User: The target is a YgiT-type zinc finger domain-containing protein from Hymenobacter, possibly just one domain of it, and the binder is an antibody Fv.

Target: MSKCLTCRAGDMVAGHTTVTFTKNDRVTIFRQVPALVCDCCGDYSLSLDVTDQLLQEAKNAEQRGVQVEIVNWQIAA

Starting design: VH: QVQLVESGGGLVKPGGSLRLSCVSSGFDPNYKIDSWVRQAPGGGLEWVANIFRKKGKTYYVDSVKGRFTSSRDNTKNSLFLQLNSLRAEDTGIYYCTRLGKIFENWGQGTLVTVSS VL: DVVLTQSPLSLPVILGQPASISCRSSQSLVDDDGNNFLNWFQQRPGQSPRRLIYKASNRDSGVPERFSGSGSGTDFTLEISRVEAEDVGIYYCMQYFDYQRTFGQGTKVEIK

Modelled complex:
């Protein structure tokens, strides 16, 4: 376990976080995204794979033309 | 952007109490840490308390432990600092701060004067 | 407790010239991965403090490039490459190696 680089009080543990993307007046909220999360302040870090998936899903949401969208993270089968 | 406004400062006698408020505006659901920092006459800065977003415990500087208590009321977007058993050395400007996703924001401060 | 000692405490400067402020820590502020838990703040007259540098060397967004931070472990420096009139104020270092934070005494920067 690594000590949080932000608050210096918590540990980074496997968990989930909410990630919000705002682009061109569109808001996409991804819930339950896998992350390392500080158990004290809630700062998070995402793996490269998760980050890439989020960026792609944010682009897909833009193409759907939805102004506001809340999406649960999907586990790849 | 997030703005922070402190209030509740004033003149109080030693042994007295004050309740400081910090009202936040703007939406930052992923903020990390709220803090209270005070500035003594003559300019010195002292960190007073950290209030972590997820942890239920607040951390205080030793000189105020047992006398100061911080709390949050999310329905009012407010952070509070209860100052009890005030001493002359508690005199200063009290700032609230919020460490957000990218930036650290500071309020303009509220003056607490502890004098007989 | 971690004590930060700033030098000088008063720094008269000439417009357009470089300026340098030192911060020395009583304990090491670097972790095993090389992260240095030291920030620099600026407080202009009549204003609240503003963070300039985080983790010893990283400029905050909107901070002019003339400000730079350096150092590791116990010795840290804030440099202003070309002092401007708006740089007048008090500069503080702050450590957060553990959850408890402490500030240096401050360095007052004034134009000669």
């Amino acid at each position: 376990m690594s000590k949080c680089l932000t608050c210096r009080a918590g540990d980074m543990v496997a968990g989930h976080t909410t990630v919000t993307f705002t682009k061109n007046d569109r808001v996409t909220i991804f819930r339950q995204v896998p992350a390392l999360v500080c158990d004290c302040c809630g700062d998070y870090s995402l793996s490269l794979d998760v980050t890439d998936q989020l960026l792609q899903e944010a682009k897909n949401a833009e193409q759907r033309g939805v102004q506001v969208e809340i999406v649960n993270w999907q586990i790849a089968a | 952007q997030v703005q922070l406004v402190e209030s509740g400062g004033g003149l109080v006698k030693p042994g007295g109490s004050l309740r400081l408020s910090c009202v936040s505006s703007g939406f930052d659901p992923n903020y990390k840490i709220d803090s209270w920092v005070r500035q003594a006459p003559g300019g010195g800065l002292e960190w007073v308390a950290n209030i972590f977003r997820k942890k239920g415990k607040t951390y205080y500087v030793d000189s105020v432990k047992g006398r100061f208590t911080s709390s949050r009321d999310n329905t009012k977007n407010s952070l509070f600092l209860q100052l009890n058993s005030l001493r002359a050395e508690d005199t200063g400007i009290y700032y609230c701060t919020r460490l957000g996703k990218i930036f650290e924001n500071w309020g303009q401060g509220t003056l607490v004067t502890v004098s007989s | 407790d971690v004590v930060l000692t700033q030098s000088p405490l008063s720094l008269p400067v000439i417009l357009g010239q470089p300026a340098s402020i030192s911060c020395r820590s009583s304990q090491s502020l670097v972790d095993d991965d090389g992260n240095n838990f030291l920030n620099w703040f600026q407080q202009r007259p009549g204003q609240s403090p503003r963070r300039l540098i985080y983790k010893a060397s990283n400029r905050d967004s909107g901070v002019p490039e003339r400000f730079s931070g350096s150092g590791s472990g116990t010795d840290f420096t804030l440099e202003i490459s070309r002092v401007e009139a708006e740089d007048v104020g008090i500069y503080y270092c702050m450590q957060y190696f553990d959850y408890q934070r402490t500030f240096g005494q401050g360095t007052k920067v004034e134009i000669k």

How does this design sit on the target?

Advisor: All structures and outcomes here are computed predictions, with no affinity measurements behind them. I mark heavy-chain residues H: and light-chain residues L:, numbering each chain sequentially, while target residues have no prefix.

The heavy chain covers a cysteine-rich patch. H:K32 lies against C41 and D43, H:I33 against C7, and H:F52 across C7, A9, C40 and C41. H:K54 and H:K55 form backbone-to-backbone hydrogen bonds with C40.

The light chain meets the N-terminal loop. L:F37 rests on L5 and R8, L:Y96 on R8, and L:Y99 on A9. L:F97 hydrogen-bonds to R8, and L:D98 forms a salt bridge with K3. Each trial is compared with the template, meaning the best design so far.

User: What does L:F97Y do, given that L:F97 holds R8 through its backbone?

Advisor: The ranking is about the same, and the template stays. Tyrosine keeps the bond to R8, as expected for a contact made by the main chain.

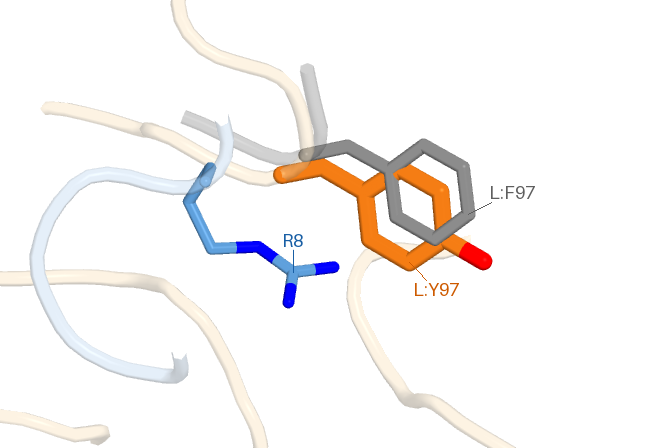
L:F97Y beside R8, with the old side chain gray, the new one orange and target residues blue. Each close-up shows one of several predicted models, with close polar atoms joined by dashes; only those that persist from model to model count as bonds in the text.

User: And L:Y96L, replacing the CDR-L3 ring that rests on R8?

Advisor: Predicted affinity falls, so it is dropped. Leucine only grazes T6 and R8. An aromatic ring offers arginine a broad, flat surface, which the shorter, branched leucine probably cannot match.

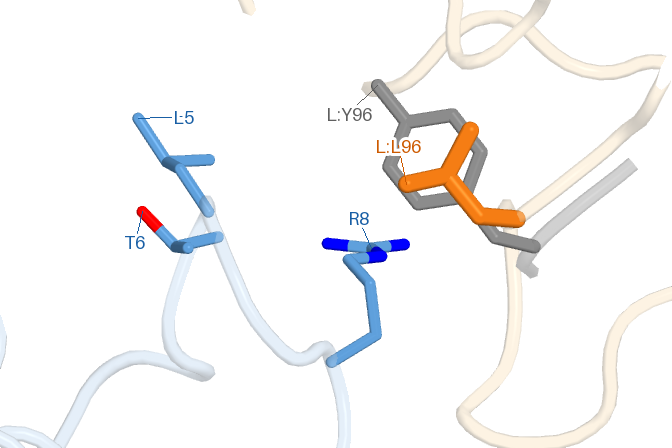
L:Y96L with target residues L5, T6 and R8.

User: What about L:F37W/L:F97D/L:R101N? The old residues respectively lie against L5 and R8, bond to R8, and brush T6.

Advisor: This combination ranks worse and is set aside. The calculation cannot place the variant with confidence, so its contacts are unknown. Tryptophan might crowd the loop, or the altered charges might unsettle CDR-L3, but this trial cannot separate the substitutions.

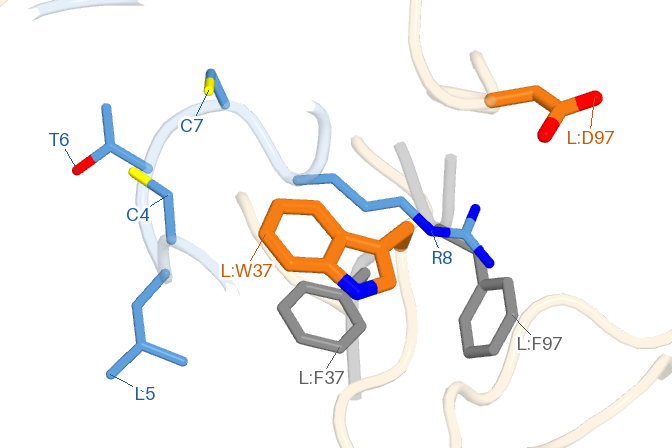
L:F37W and L:F97D near the target stretch from C4 to R8.

User: How does H:F52D fare, where the CDR-H2 ring covers C7, A9, C40 and C41?

Advisor: It is strongly disfavored by the calculation, and the template is unchanged. No reliable binding pose emerges. A short, charged aspartate is probably a poor cover for this largely nonpolar patch, since burying it would cost hydration with little in return.

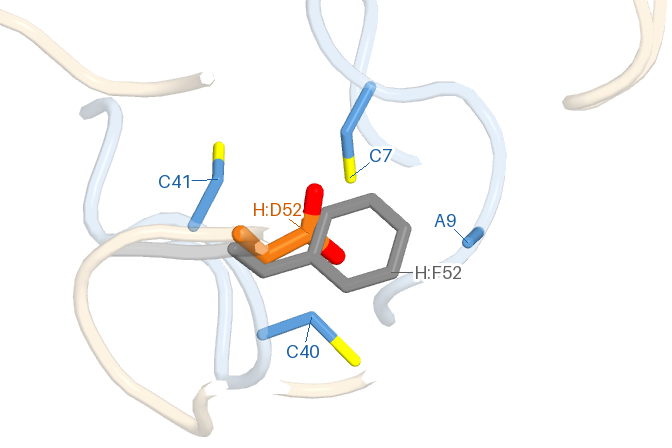
H:F52D with C7, A9, C40 and C41.

User: In CDR-H1, H:K32 touches C41 and D43. What happens with H:K32S?

Advisor: Predicted affinity rises, and this becomes the template. Serine keeps the contact with C41 but leaves D43, which now forms a salt bridge with H:K101 of CDR-H3. H:N30 gains a hydrogen bond to the T18 backbone and settles against Y44. Meanwhile, H:K54 loses its packing against C40, and L:Y96 against R8.

Lysine near aspartate looks attractive, but removing this long side chain seems to let neighboring residues fit better.

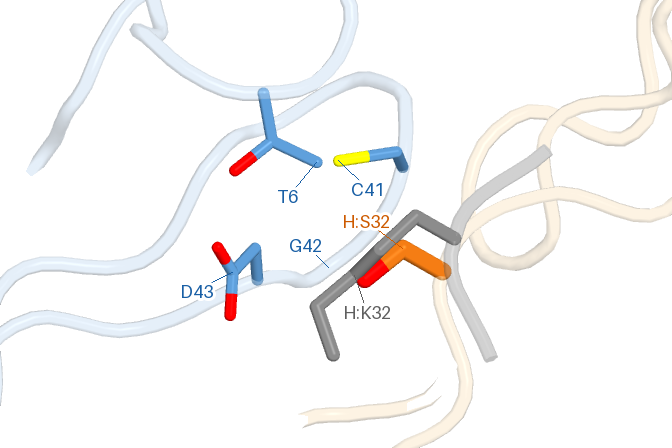
H:K32S with T6, C41, G42 and D43.

User: What of H:F27Y, at a CDR-H1 ring that only skims T20?

Advisor: The score is essentially level, so phenylalanine stays. Tyrosine makes no consistent target contact, suggesting that the light touch on T20 contributes little in this template.

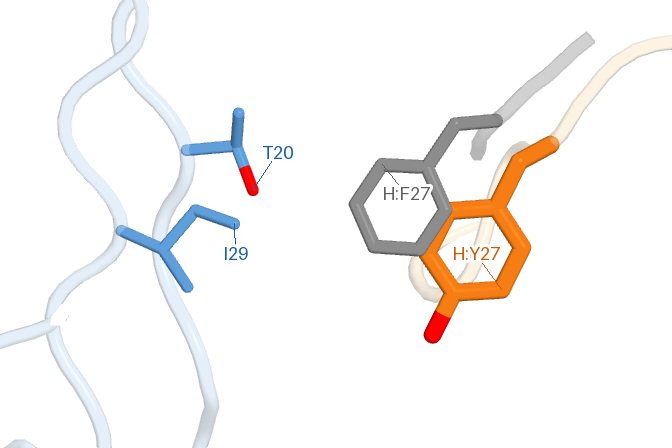
H:F27Y with target residues T20 and I29.

User: H:R53 in CDR-H2 hydrogen-bonds to the G42 backbone. How does H:R53P compare?

Advisor: It ranks far worse and is discarded. The predicted pose is too uncertain to read contacts from. Proline has neither arginine's hydrogen-bond donors nor a backbone NH, and it restricts the main chain. It may therefore both remove the G42 bond and distort the loop that holds C40.

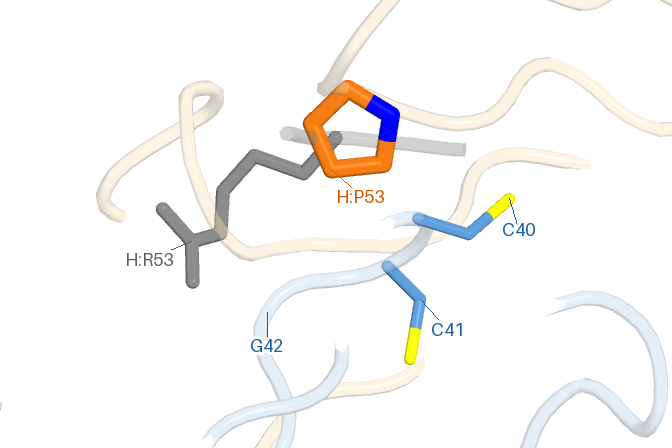
H:R53P overlaid on the template's pose, with C40, C41 and G42.

User: With H:S32 in place, what does L:F97Y do at the backbone bond to R8?

Advisor: Predicted affinity hardly moves, and the substitution is not kept. The bond persists, and the added hydroxyl brings no evident benefit.

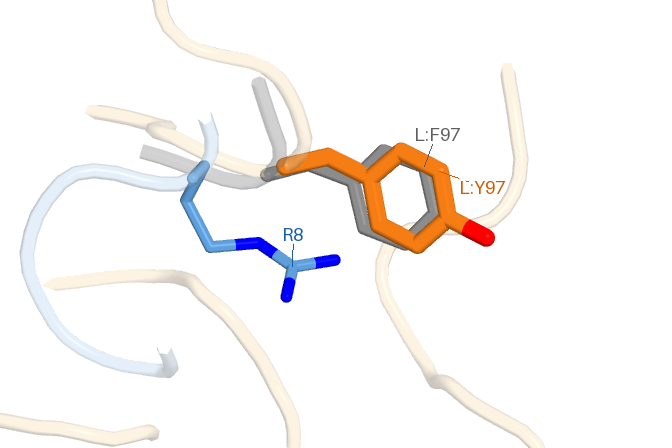
L:F97Y next to R8.

User: What about H:F52M, replacing the ring over C7, A9, C40 and C41?

Advisor: The calculation favors it, and methionine enters the template. It lies against C7, C40 and C41, though no longer A9. Its flexible, sulfur-containing side chain may follow the cysteine surface more closely than a rigid ring. Together with the aspartate result, this suggests that the position needs nonpolar character but not aromaticity.

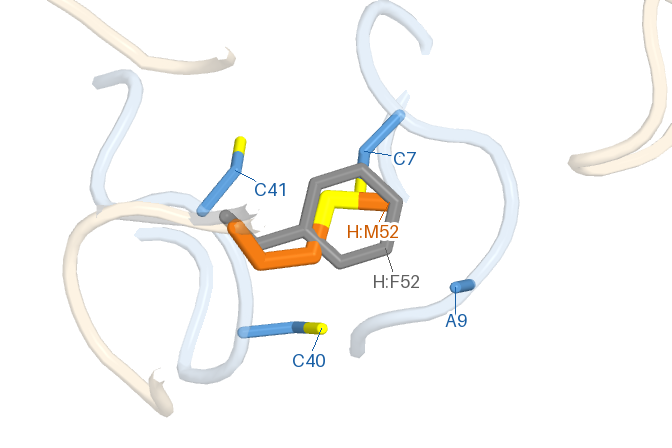
H:F52M with C7, A9, C40 and C41.

User: L:F97 still bonds to R8 in this template. How does L:F97Y fare here?

Advisor: Again the two rank about equally, so L:F97 remains. Either ring supports the same backbone bond.

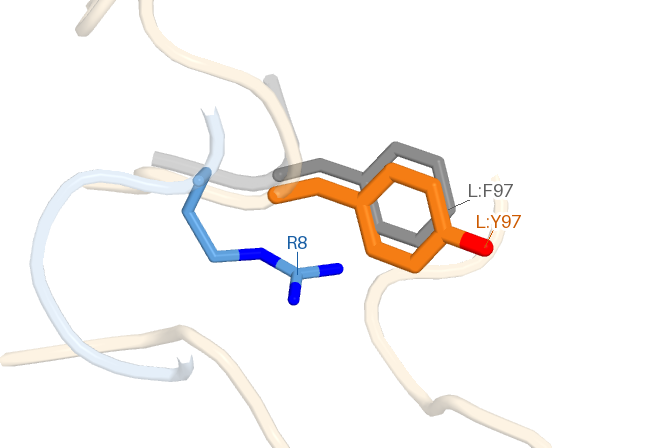
L:F97Y and target residue R8.

User: Consider H:N30F/H:S32A/H:F103T. H:N30 hydrogen-bonds to T17 and the T18 backbone and rests on Y44. H:S32 touches C41, and H:F103 in CDR-H3 has no stable target contact.

Advisor: The combination is superior by the score, and all its substitutions carry forward. H:F30 gives up the hydrogen bonds and lies across G42, D43 and Y44. H:A32 stays on C41, H:T103 makes no lasting contact, and H:P29 now rests on T20.

A ring plausibly suits the exposed backbone at G42 and the neighboring tyrosine, while alanine keeps position 32 small. Since the changes arrive together, none can be credited individually.

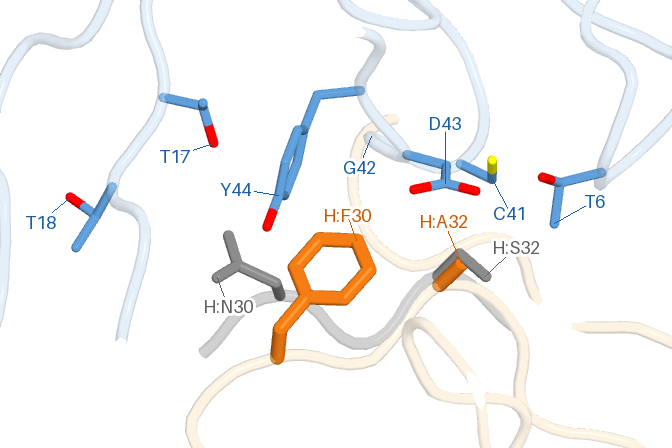
H:N30F and H:S32A with T17, T18, C41, G42, D43 and Y44.

User: And H:I33W/L:N35Y/L:F97D? H:I33 sits against T6 and C7, L:N35 against L5, and L:F97 bonds to R8.

Advisor: Predicted affinity falls sharply, and the template stands. There is no trustworthy pose to inspect. Larger rings could crowd the N-terminal loop, but that is conjecture. L:F97D also appears in the earlier disfavored combination, yet it is not tested alone, so its role is unresolved.

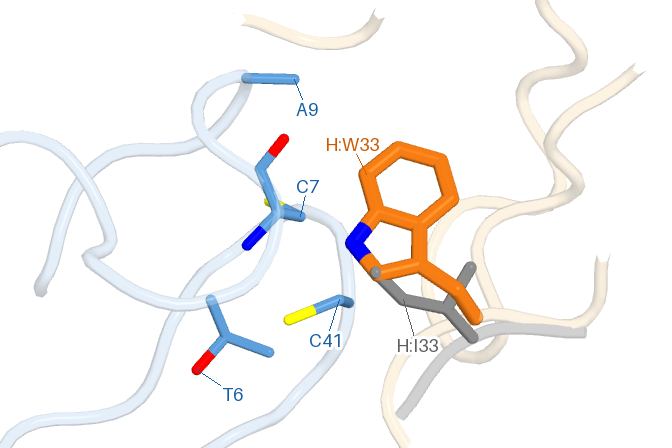
H:I33W overlaid on the template's pose, with T6, C7, A9 and C41.

User: What does L:R101N do by itself, where the CDR-L3 arginine just brushes T6?

Advisor: It is inferior by the score, so arginine is retained. Asparagine has no steady contact with the target, while L:Y99 gains one with A9. These small shifts do not explain the outcome well. Arginine may help through its charge or by supporting the loop.

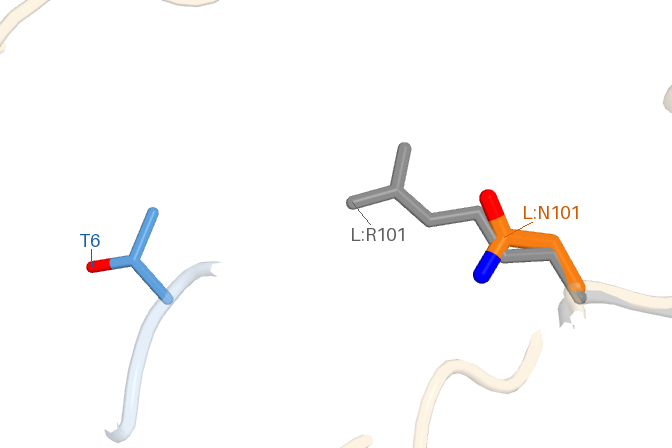
L:R101N near T6.

User: How about H:A32L, at the alanine resting on C41?

Advisor: The design ranks worse, and alanine stays. Leucine touches C41 and also reaches D43, but H:F30 loses G42 and D43, and H:P29 loses T20. Like the original lysine, a larger residue here seems to gain its own contact at its neighbors' expense.

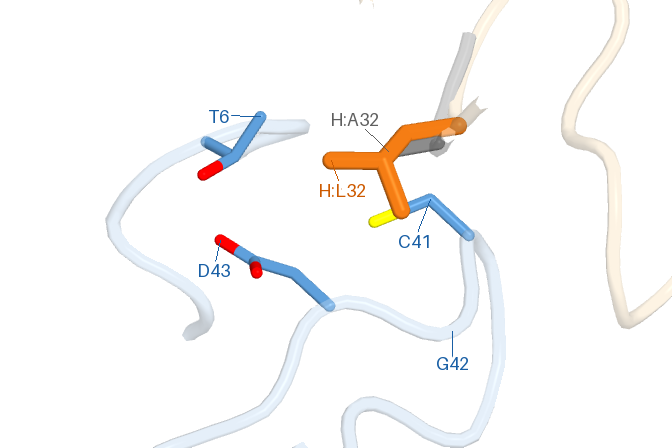
H:A32L with T6, C41, G42 and D43.

User: H:P29 in CDR-H1 lies against T20. What follows from H:P29L?

Advisor: It is disfavored by the calculation and is not adopted. Leucine still touches T20, so the contacts give no clear reason. Proline may help hold the loop in a shape that presents H:F30.

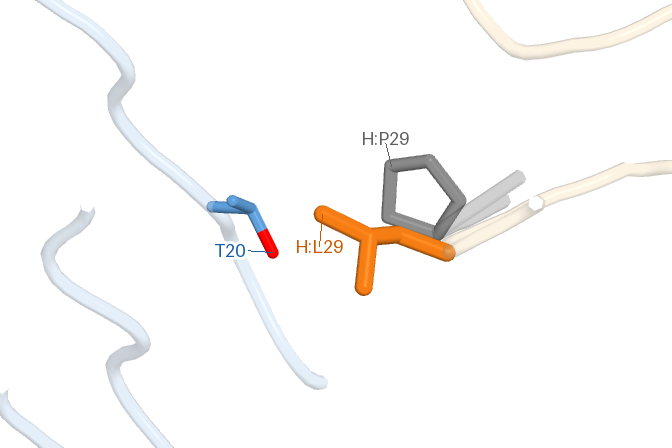
H:P29L beside T20.

User: Which design comes out best overall?

Advisor: The best carries H:N30F/H:K32A/H:F52M/H:F103T relative to the start, with the light chain unchanged. It ranks far better than the starting design, and its predicted interface is confident.

Final design: VH: QVQLVESGGGLVKPGGSLRLSCVSSGFDPFYAIDSWVRQAPGGGLEWVANIMRKKGKTYYVDSVKGRFTSSRDNTKNSLFLQLNSLRAEDTGIYYCTRLGKITENWGQGTLVTVSS VL: DVVLTQSPLSLPVILGQPASISCRSSQSLVDDDGNNFLNWFQQRPGQSPRRLIYKASNRDSGVPERFSGSGSGTDFTLEISRVEAEDVGIYYCMQYFDYQRTFGQGTKVEIK

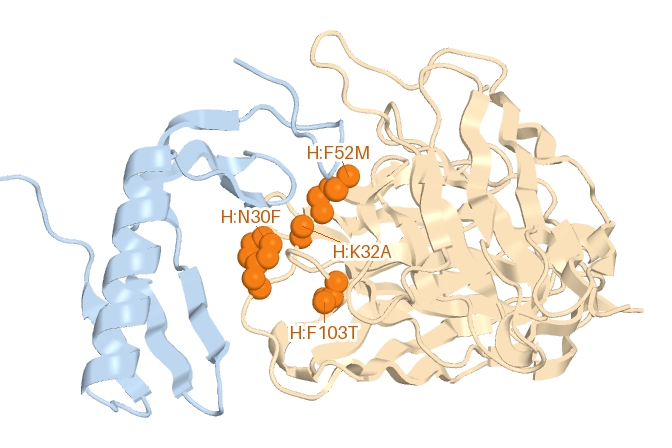
The whole final complex, with the target pale blue, the binder pale orange and side chains that differ from the start as orange spheres.

User: What does this target want from a binder?

Advisor: The predictions favor nonpolar cover for C7, C40 and C41, with methionine at H:52 preferred to phenylalanine and H:I33 alongside. At H:32 they favor a small residue, serine or alanine, which seems to leave room for H:K101 to pair with D43 and H:F30 to cover G42 through Y44. That ring's benefit is seen only in combination. Proline is preferred to leucine at H:29, against T20.

CDR-H2 supplies hydrogen bonds to the target backbone, from H:R53 to G42 and from H:K54 and H:K55 to C40. On the light chain, L:N35 and L:F37 cover L5, L:D98 pairs with K3, and either phenylalanine or tyrosine at L:97 keeps the backbone bond to R8.

The predictions argue against aspartate at H:52, proline at H:53, bulk at H:32, leucine for L:Y96 and asparagine for L:R101. Combinations that put larger rings near the N-terminal loop together with aspartate at L:97 are also disfavored.